User: How can a nanobody grip a patch of 7,8-dihydroneopterin aldolase from Gammaproteobacteria where greasy leucines lie among charged side chains that prefer water?

Target: MTDRIIIRDLRVRAIVGVNRWEKAAPQVVGVDLEIGADVAKAAEADEIAATVDYKRVSRDIAALAESRSYELIETMAEAIASLVLGEHGAQWVRVTARKPFALRNARDVGVVIERGDLKREDE

Starting nanobody: QVQLVESGGGVVQPGRSLRLSCAASGFSSGIFKMGWYRQAPGKQRELVASIGVIFGRKNYADSVKGRFTISRDNSKNTMYLQMNSLKPEDTAVYYCATSEFVGGRITSYAHWGQGTQVTVSS

The two are predicted to dock like this:
Amino acid sequence: MTDRIIIRDLRVRAIVGVNRWEKAAPQVVGVDLEIGADVAKAAEADEIAATVDYKRVSRDIAALAESRSYELIETMAEAIASLVLGEHGAQWVRVTARKPFALRNARDVGVVIERGDLKREDE
Amino acid sequence: QVQLVESGGGVVQPGRSLRLSCAASGFSSGIFKMGWYRQAPGKQRELVASIGVIFGRKNYADSVKGRFTISRDNSKNTMYLQMNSLKPEDTAVYYCATSEFVGGRITSYAHWGQGTQVTVSS
């Protein structure tokens, strides 16, 4: 199954970077998520208990971003993946995290990671 | 090399309590979930409780809700299962398990301990 819940451009405040000015104040980091889900089953039940609660995911990611600082955007992306897989019942997630001020002529620079396994059984 | 060592099992009378411990060592990357499973003779292994590593969100099997409590000591990478009001039905080998990302790749898998026996009998 390849059905996915998507969250696009979740804006969170985080301290990310190795430079002194990056460490001095939060930046607005853009986060995209793709979370493996059975969309047909969720739609049939039409209730949040039948699917990944994306509102709760979004709140937890914002809290995670504000609770610590990161030298690397990769580390932030790893923490987000851990949160989604470990605490929201997902078995697979793709996380994109973007910094808007990393390059003069680019809107943002970021990382994409995928974690978990849609076809792997636990054992 | 990840190692999981369970302890705290034993033989107890119904209504008594036990506290299981799982000491985890050898992590090269971040664990994202930890849990306790159990397997009674002739039955399939079942999840008893799990805890997320980021915010400590806990989940329990219906058969143990209100009686068992999972917890984690982040500073020691140690997980606990407090088992109160034990019943003969709780008799099983209890396994500690963790999940981690393998070298930052897209795959993950569970690590398992050797298990600790819990026997509840009069």

Reply: It must cover the greasy parts while satisfying the polar ones. Initially, CDR1 and CDR3 rest against target S82 and L85, while the CDR2 backbone hydrogen-bonds to target E87. Numbering is sequential along each chain. All structures, gains, losses and neutral effects here are computed, not measured.

User: Are F101Y and R105S worth keeping?

Reply: Not especially; predicted binding barely changes. In CDR3, tyrosine trades packing against target S82 and L85 for a hydrogen bond to E78, while position 105 loses its backbone bond to target R115. These effects may cancel. The start remains the running best, the base for each variant until something beats it.

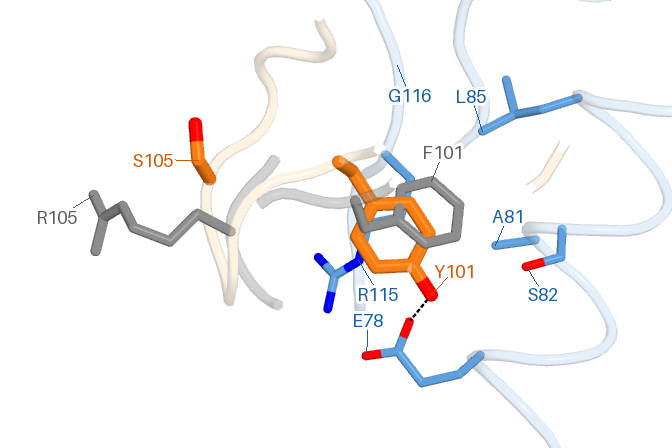
F101Y and R105S near target E78, L85 and R115, with old side chains gray, new ones orange and target residues blue. The close-ups each come from a single predicted structure, whose polar contacts are dashed; the description keeps to bonds found in a majority of the models.

User: How do R57W and F101D change binding?

Reply: They erode predicted binding, and no reliable pose emerges. Plausibly, CDR2 misses arginine's salt bridge to target D60, and aspartate suits greasy target L85 poorly.

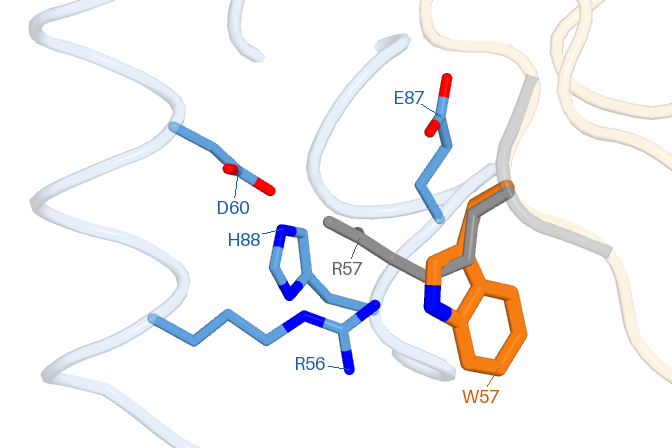
R57W laid onto the earlier pose, near target R56 and D60.

User: Do F32I and F101L strengthen, weaken or preserve binding?

Reply: They strengthen it, by this estimate, and become the running best. In CDR1, I32 keeps target S82 and L85 and adds G86, while L101 retains phenylalanine's contacts. Binder V53 gains a backbone bond to target E87, though binder I54 leaves target S82. Smaller hydrophobic side chains may seat the loops better, but neither mutation can be credited alone.

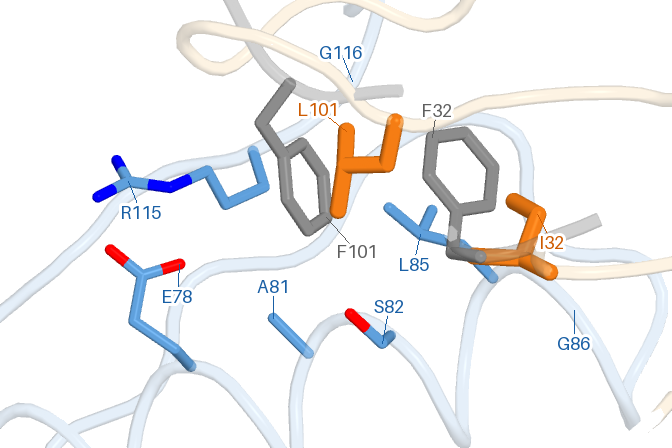
F32I and F101L near target S82, L85 and G86.

User: Your verdict on I32T, I54M and L101M: tighter, looser or the same?

Reply: Looser, as modelled. M54 in CDR2 adds target L64, but T32 loses target L85 and only grazes S82 and G86, and M101 loses target S82. The lost packing probably outweighs the gain.

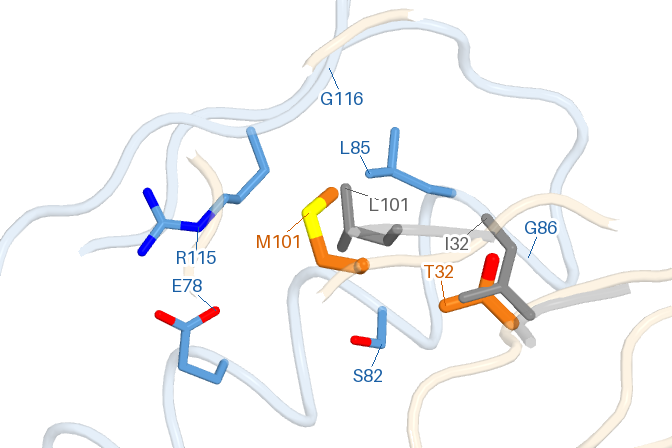
I32T and L101M near target S82, L85 and R115.

User: After K33Y and G104Y, does the nanobody bind more or less avidly?

Reply: Far less avidly, by prediction, with no dependable pose. Previously, K33 in CDR1 touches target G86, and G104 in CDR3 bonds backbone to backbone with target G116. Such close approaches may leave no room for rings.

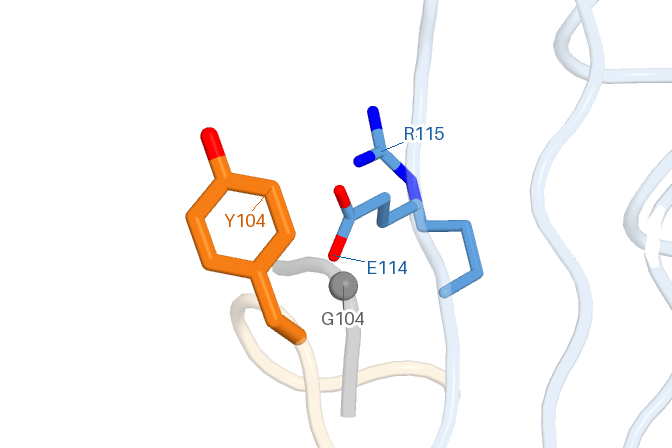
G104Y near target E114 and R115.

User: Is complex formation favoured by I54Y and R57I?

Reply: It is disfavoured in the prediction. Both positions keep their backbone bonds to target E87, and Y54 reaches target L64 and S82. But I57 cannot form the salt bridge to target D60, a likely cost.

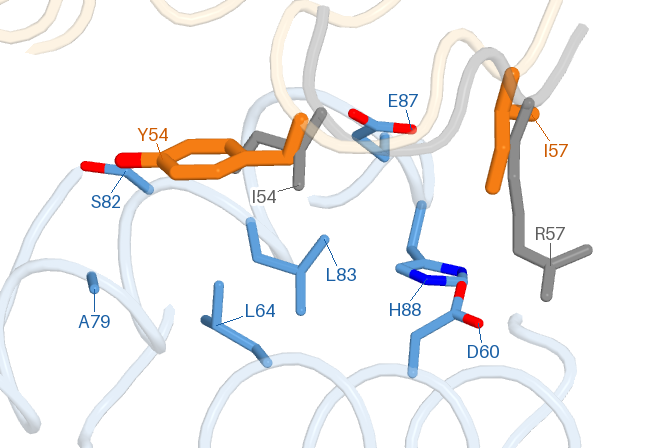
I54Y and R57I near target D60, L64 and E87.

User: Would L101Y and I106P be worth adopting?

Reply: No, predicted binding falls sharply, leaving the pose uncertain. Both original CDR3 residues lie against target L85. Since an earlier variant tolerates Y101, suspicion leans toward proline constraining the loop, though the background differs.

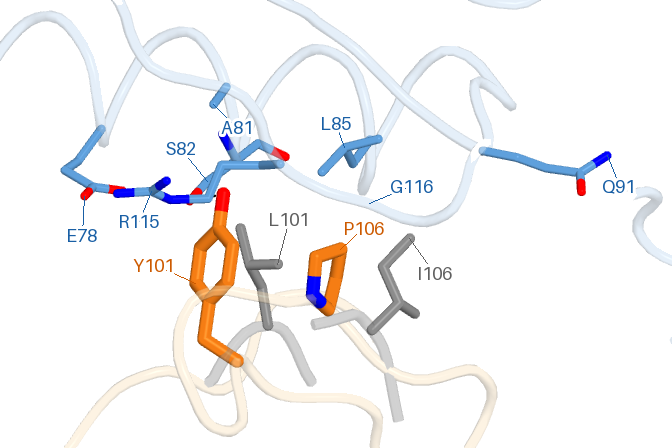
L101Y and I106P near target L85, Q91 and G116.

User: Briefly, what do F55G, R57E and G104M do?

Reply: They severely erode computed binding. Without a trustworthy pose, the causes are inferred: glycine removes CDR2 packing against target L64 and L83, glutamate would repel target D60, and methionine may crowd the approach to target G116.

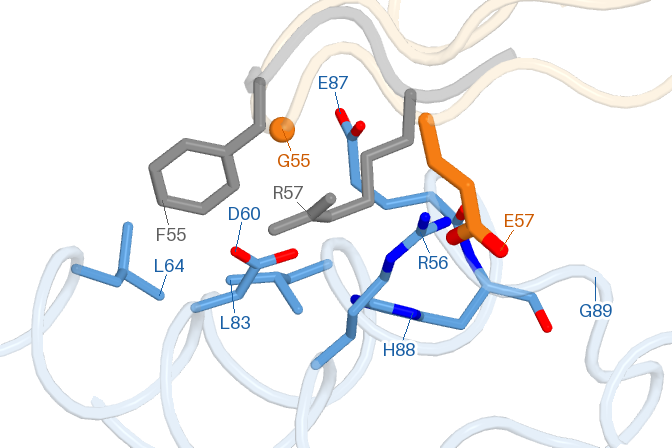
F55G and R57E laid onto the earlier pose, near target D60, L64 and L83.

User: What is your best estimate for I32Q and G52Y?

Reply: Much weaker predicted binding, with no settled pose. Glutamine would put a polar amide against target L85, and tyrosine may not fit where CDR2's G52 skims target G86 and E87.

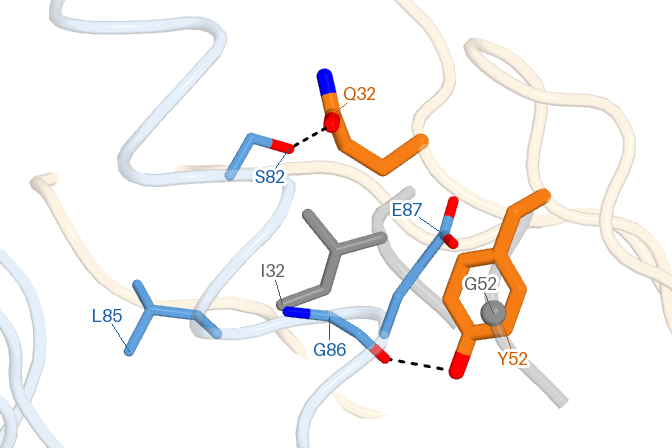
I32Q and G52Y near target L85, G86 and E87.

User: Tighter, looser or the same with G52N and N59L?

Reply: Looser, by prediction. N52 gains a hydrogen bond to target E87, but position 59 loses its faint contact there and the pose changes. The new bond may come at the expense of the original fit.

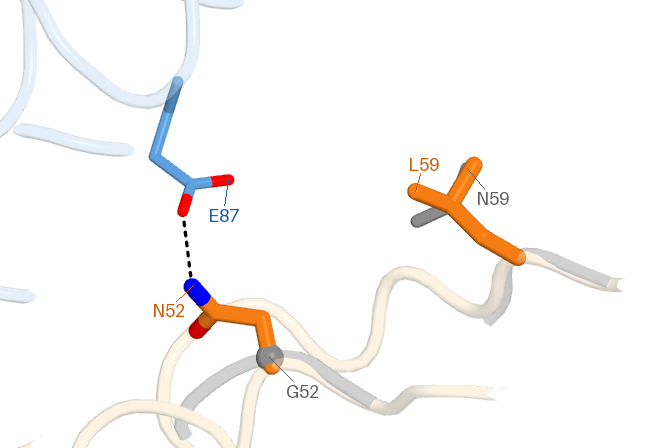
G52N and N59L near target E87, with the old binder laid onto the new pose.

User: Is binding more or less avid after K33R and F55V?

Reply: More avid, as modelled, making this the running best. R33 hydrogen-bonds to the backbone of target G86. V55 gives up target A63 and L64 but keeps D60, L83 and E87. Binder I54 and R57 gain target S82 and H88 respectively, while binder L101 loses S82. The new bond and smaller side chain may both help.

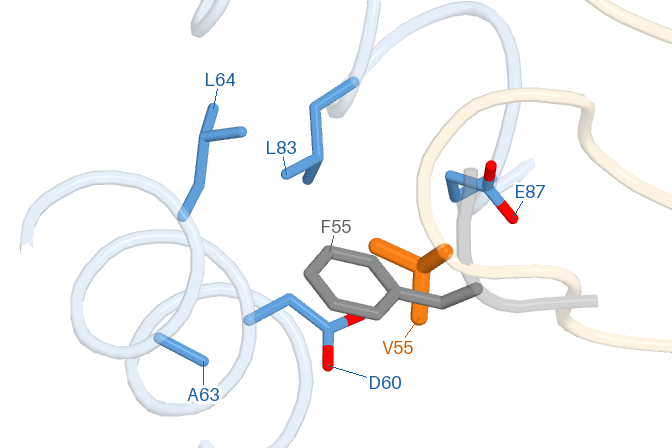
F55V near target D60, L64 and L83.

User: Do V55F and S108P favour or disfavour the complex?

Reply: They disfavour it, by calculation. F55 regains target A63 and L64, while position 108 in CDR3 has no lasting contact either way. The contacts don't explain this decline.

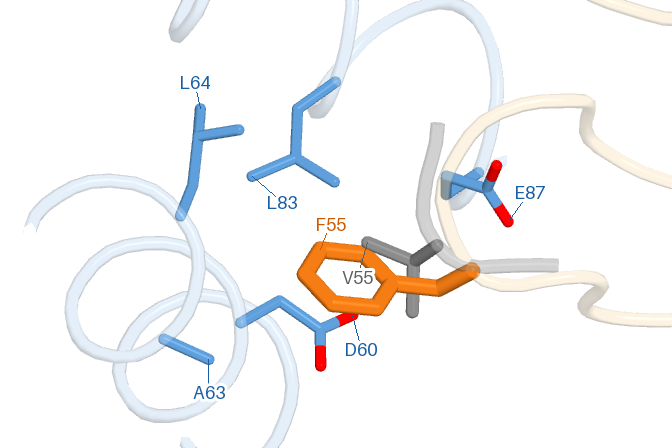
V55F near target A63, L64 and L83.

User: Are I32T and G56T worth keeping?

Reply: No, expected binding drops steeply, with no reliable pose. Threonine may again lose packing against target L85. Binder G56 bonds through its backbone to target E87, and a branched replacement could distort that loop.

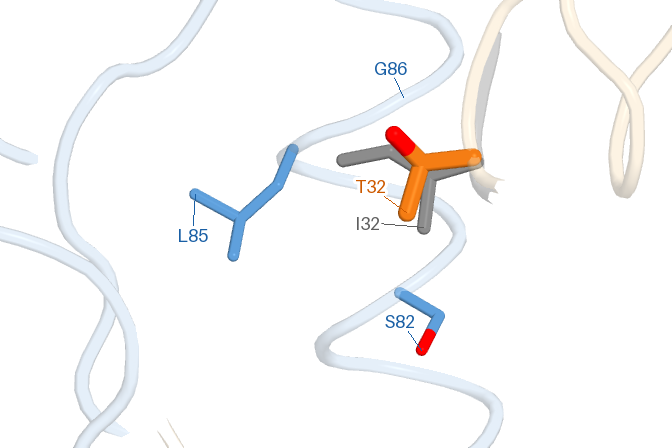
I32T laid onto the earlier pose, near target S82, L85 and G86.

User: How do I32M and L101E affect binding?

Reply: They greatly erode it in the prediction, and the pose is unresolved. Both original residues cover target L85, where burying glutamate's charge is probably costly. Methionine's share is unclear.

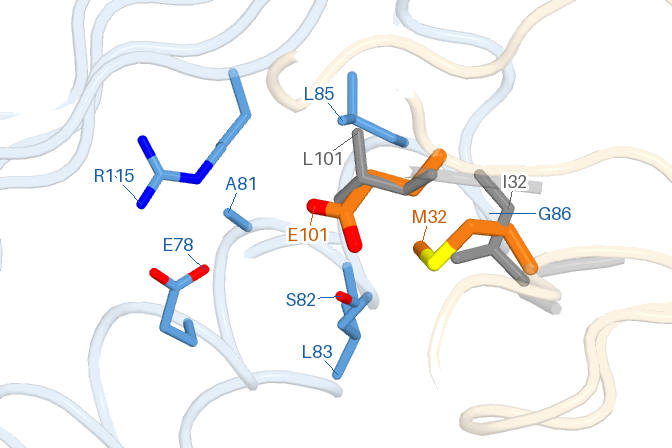
I32M and L101E laid onto the earlier pose, near target L85 and R115.

User: Would L101S and R105N strengthen, weaken or preserve binding?

Reply: Weaken it greatly, by this estimate, with no convincing pose. Serine is presumably too small and polar to cover target L85, and neutral asparagine cannot keep the salt bridge that R105 now makes with target D117.

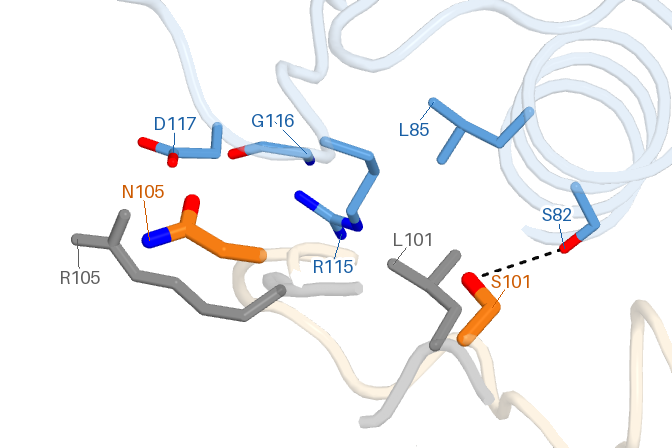
L101S and R105N near target L85, R115 and D117.

User: Your verdict on I32V, L101V and G104Y?

Reply: Far looser, as computed, with no clear pose. The shorter valines may reach target L85 poorly. G104Y also appears in an earlier steep loss, suggesting that the bond to target G116 needs glycine, though that mutation is never isolated.

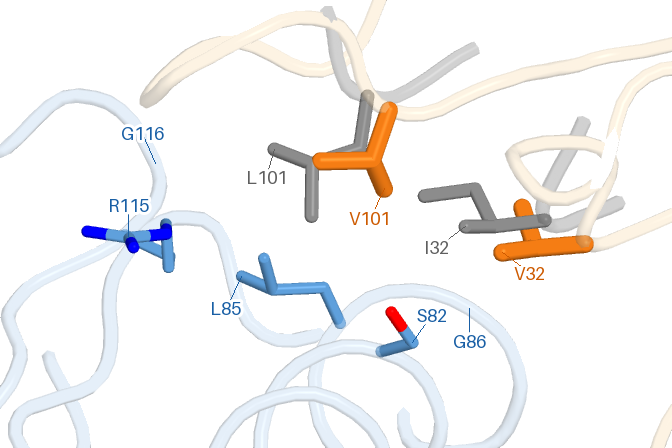
I32V and L101V near target S82, L85 and R115.

User: More or less avid with S28T and R33K?

Reply: Less avid, by prediction. Position 28 in CDR1 makes no stable contact either way, while K33 loses the hydrogen bond to target G86. That loss is the likelier cause, even though binder I54 gains target L64.

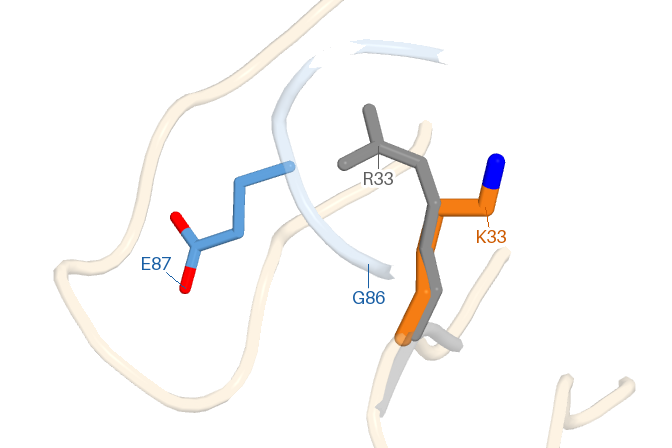
R33K near target G86 and E87.

User: Is complex formation favoured by R57Y, S99T and S108P?

Reply: It is favoured in the prediction, and all three carry forward. Y57 swaps the salt bridge with target D60 for a hydrogen bond and lies against target R56, D60, E87 and H88. Binder R33 adds packing against target G86. Tyrosine plausibly satisfies D60 without repelling target R56. In CDR3, T99 and P108 make no persistent contact but could act indirectly.

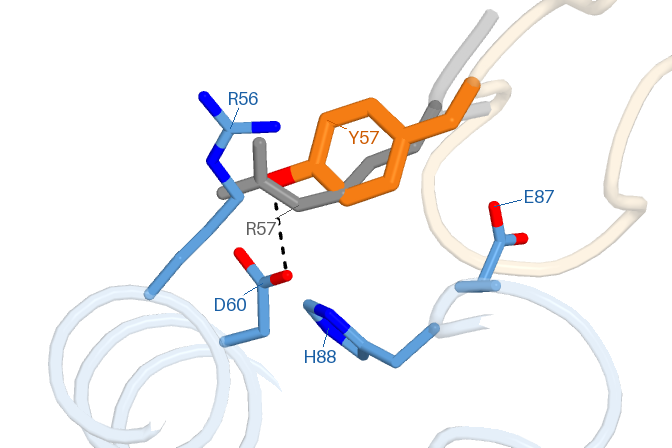
R57Y near target R56, D60, E87 and H88.

User: Which design is best overall?

Reply: The one carrying F32I, K33R, F55V, R57Y, S99T, F101L and S108P. It is predicted to bind far better than the start, with a confidently modelled interface.

Sequence: QVQLVESGGGVVQPGRSLRLSCAASGFSSGIIRMGWYRQAPGKQRELVASIGVIVGYKNYADSVKGRFTISRDNSKNTMYLQMNSLKPEDTAVYYCATTELVGGRITPYAHWGQGTQVTVSS

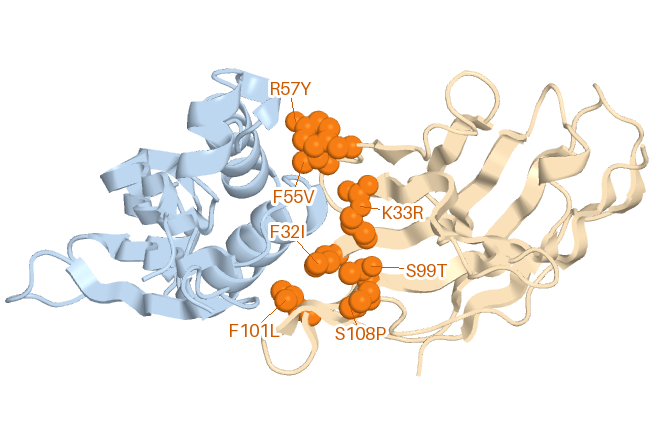
The final complex, with the target pale blue, the binder pale orange and mutated side chains as orange spheres.

User: What does this target want from a binder?

Reply: The predictions favour medium-sized aliphatic side chains around target L85, supplied by binder I32, L101 and I106, and an arginine at binder 33 to reach target G86's backbone. The backbone of binder residues 53 to 57 holds target E87, with I54 and V55 covering target L83 and a neutral, hydrogen-bonding Y57 meeting target D60. Binder G104 and R105 pair with target G116 and D117.

The predictions argue against polar residues at binder 32, acidic or small ones at 101, losing target D60's partner at 57, proline at 106, and replacing glycines 52, 56 or 104. Because the mutations come in groups, each single-position preference remains an inference.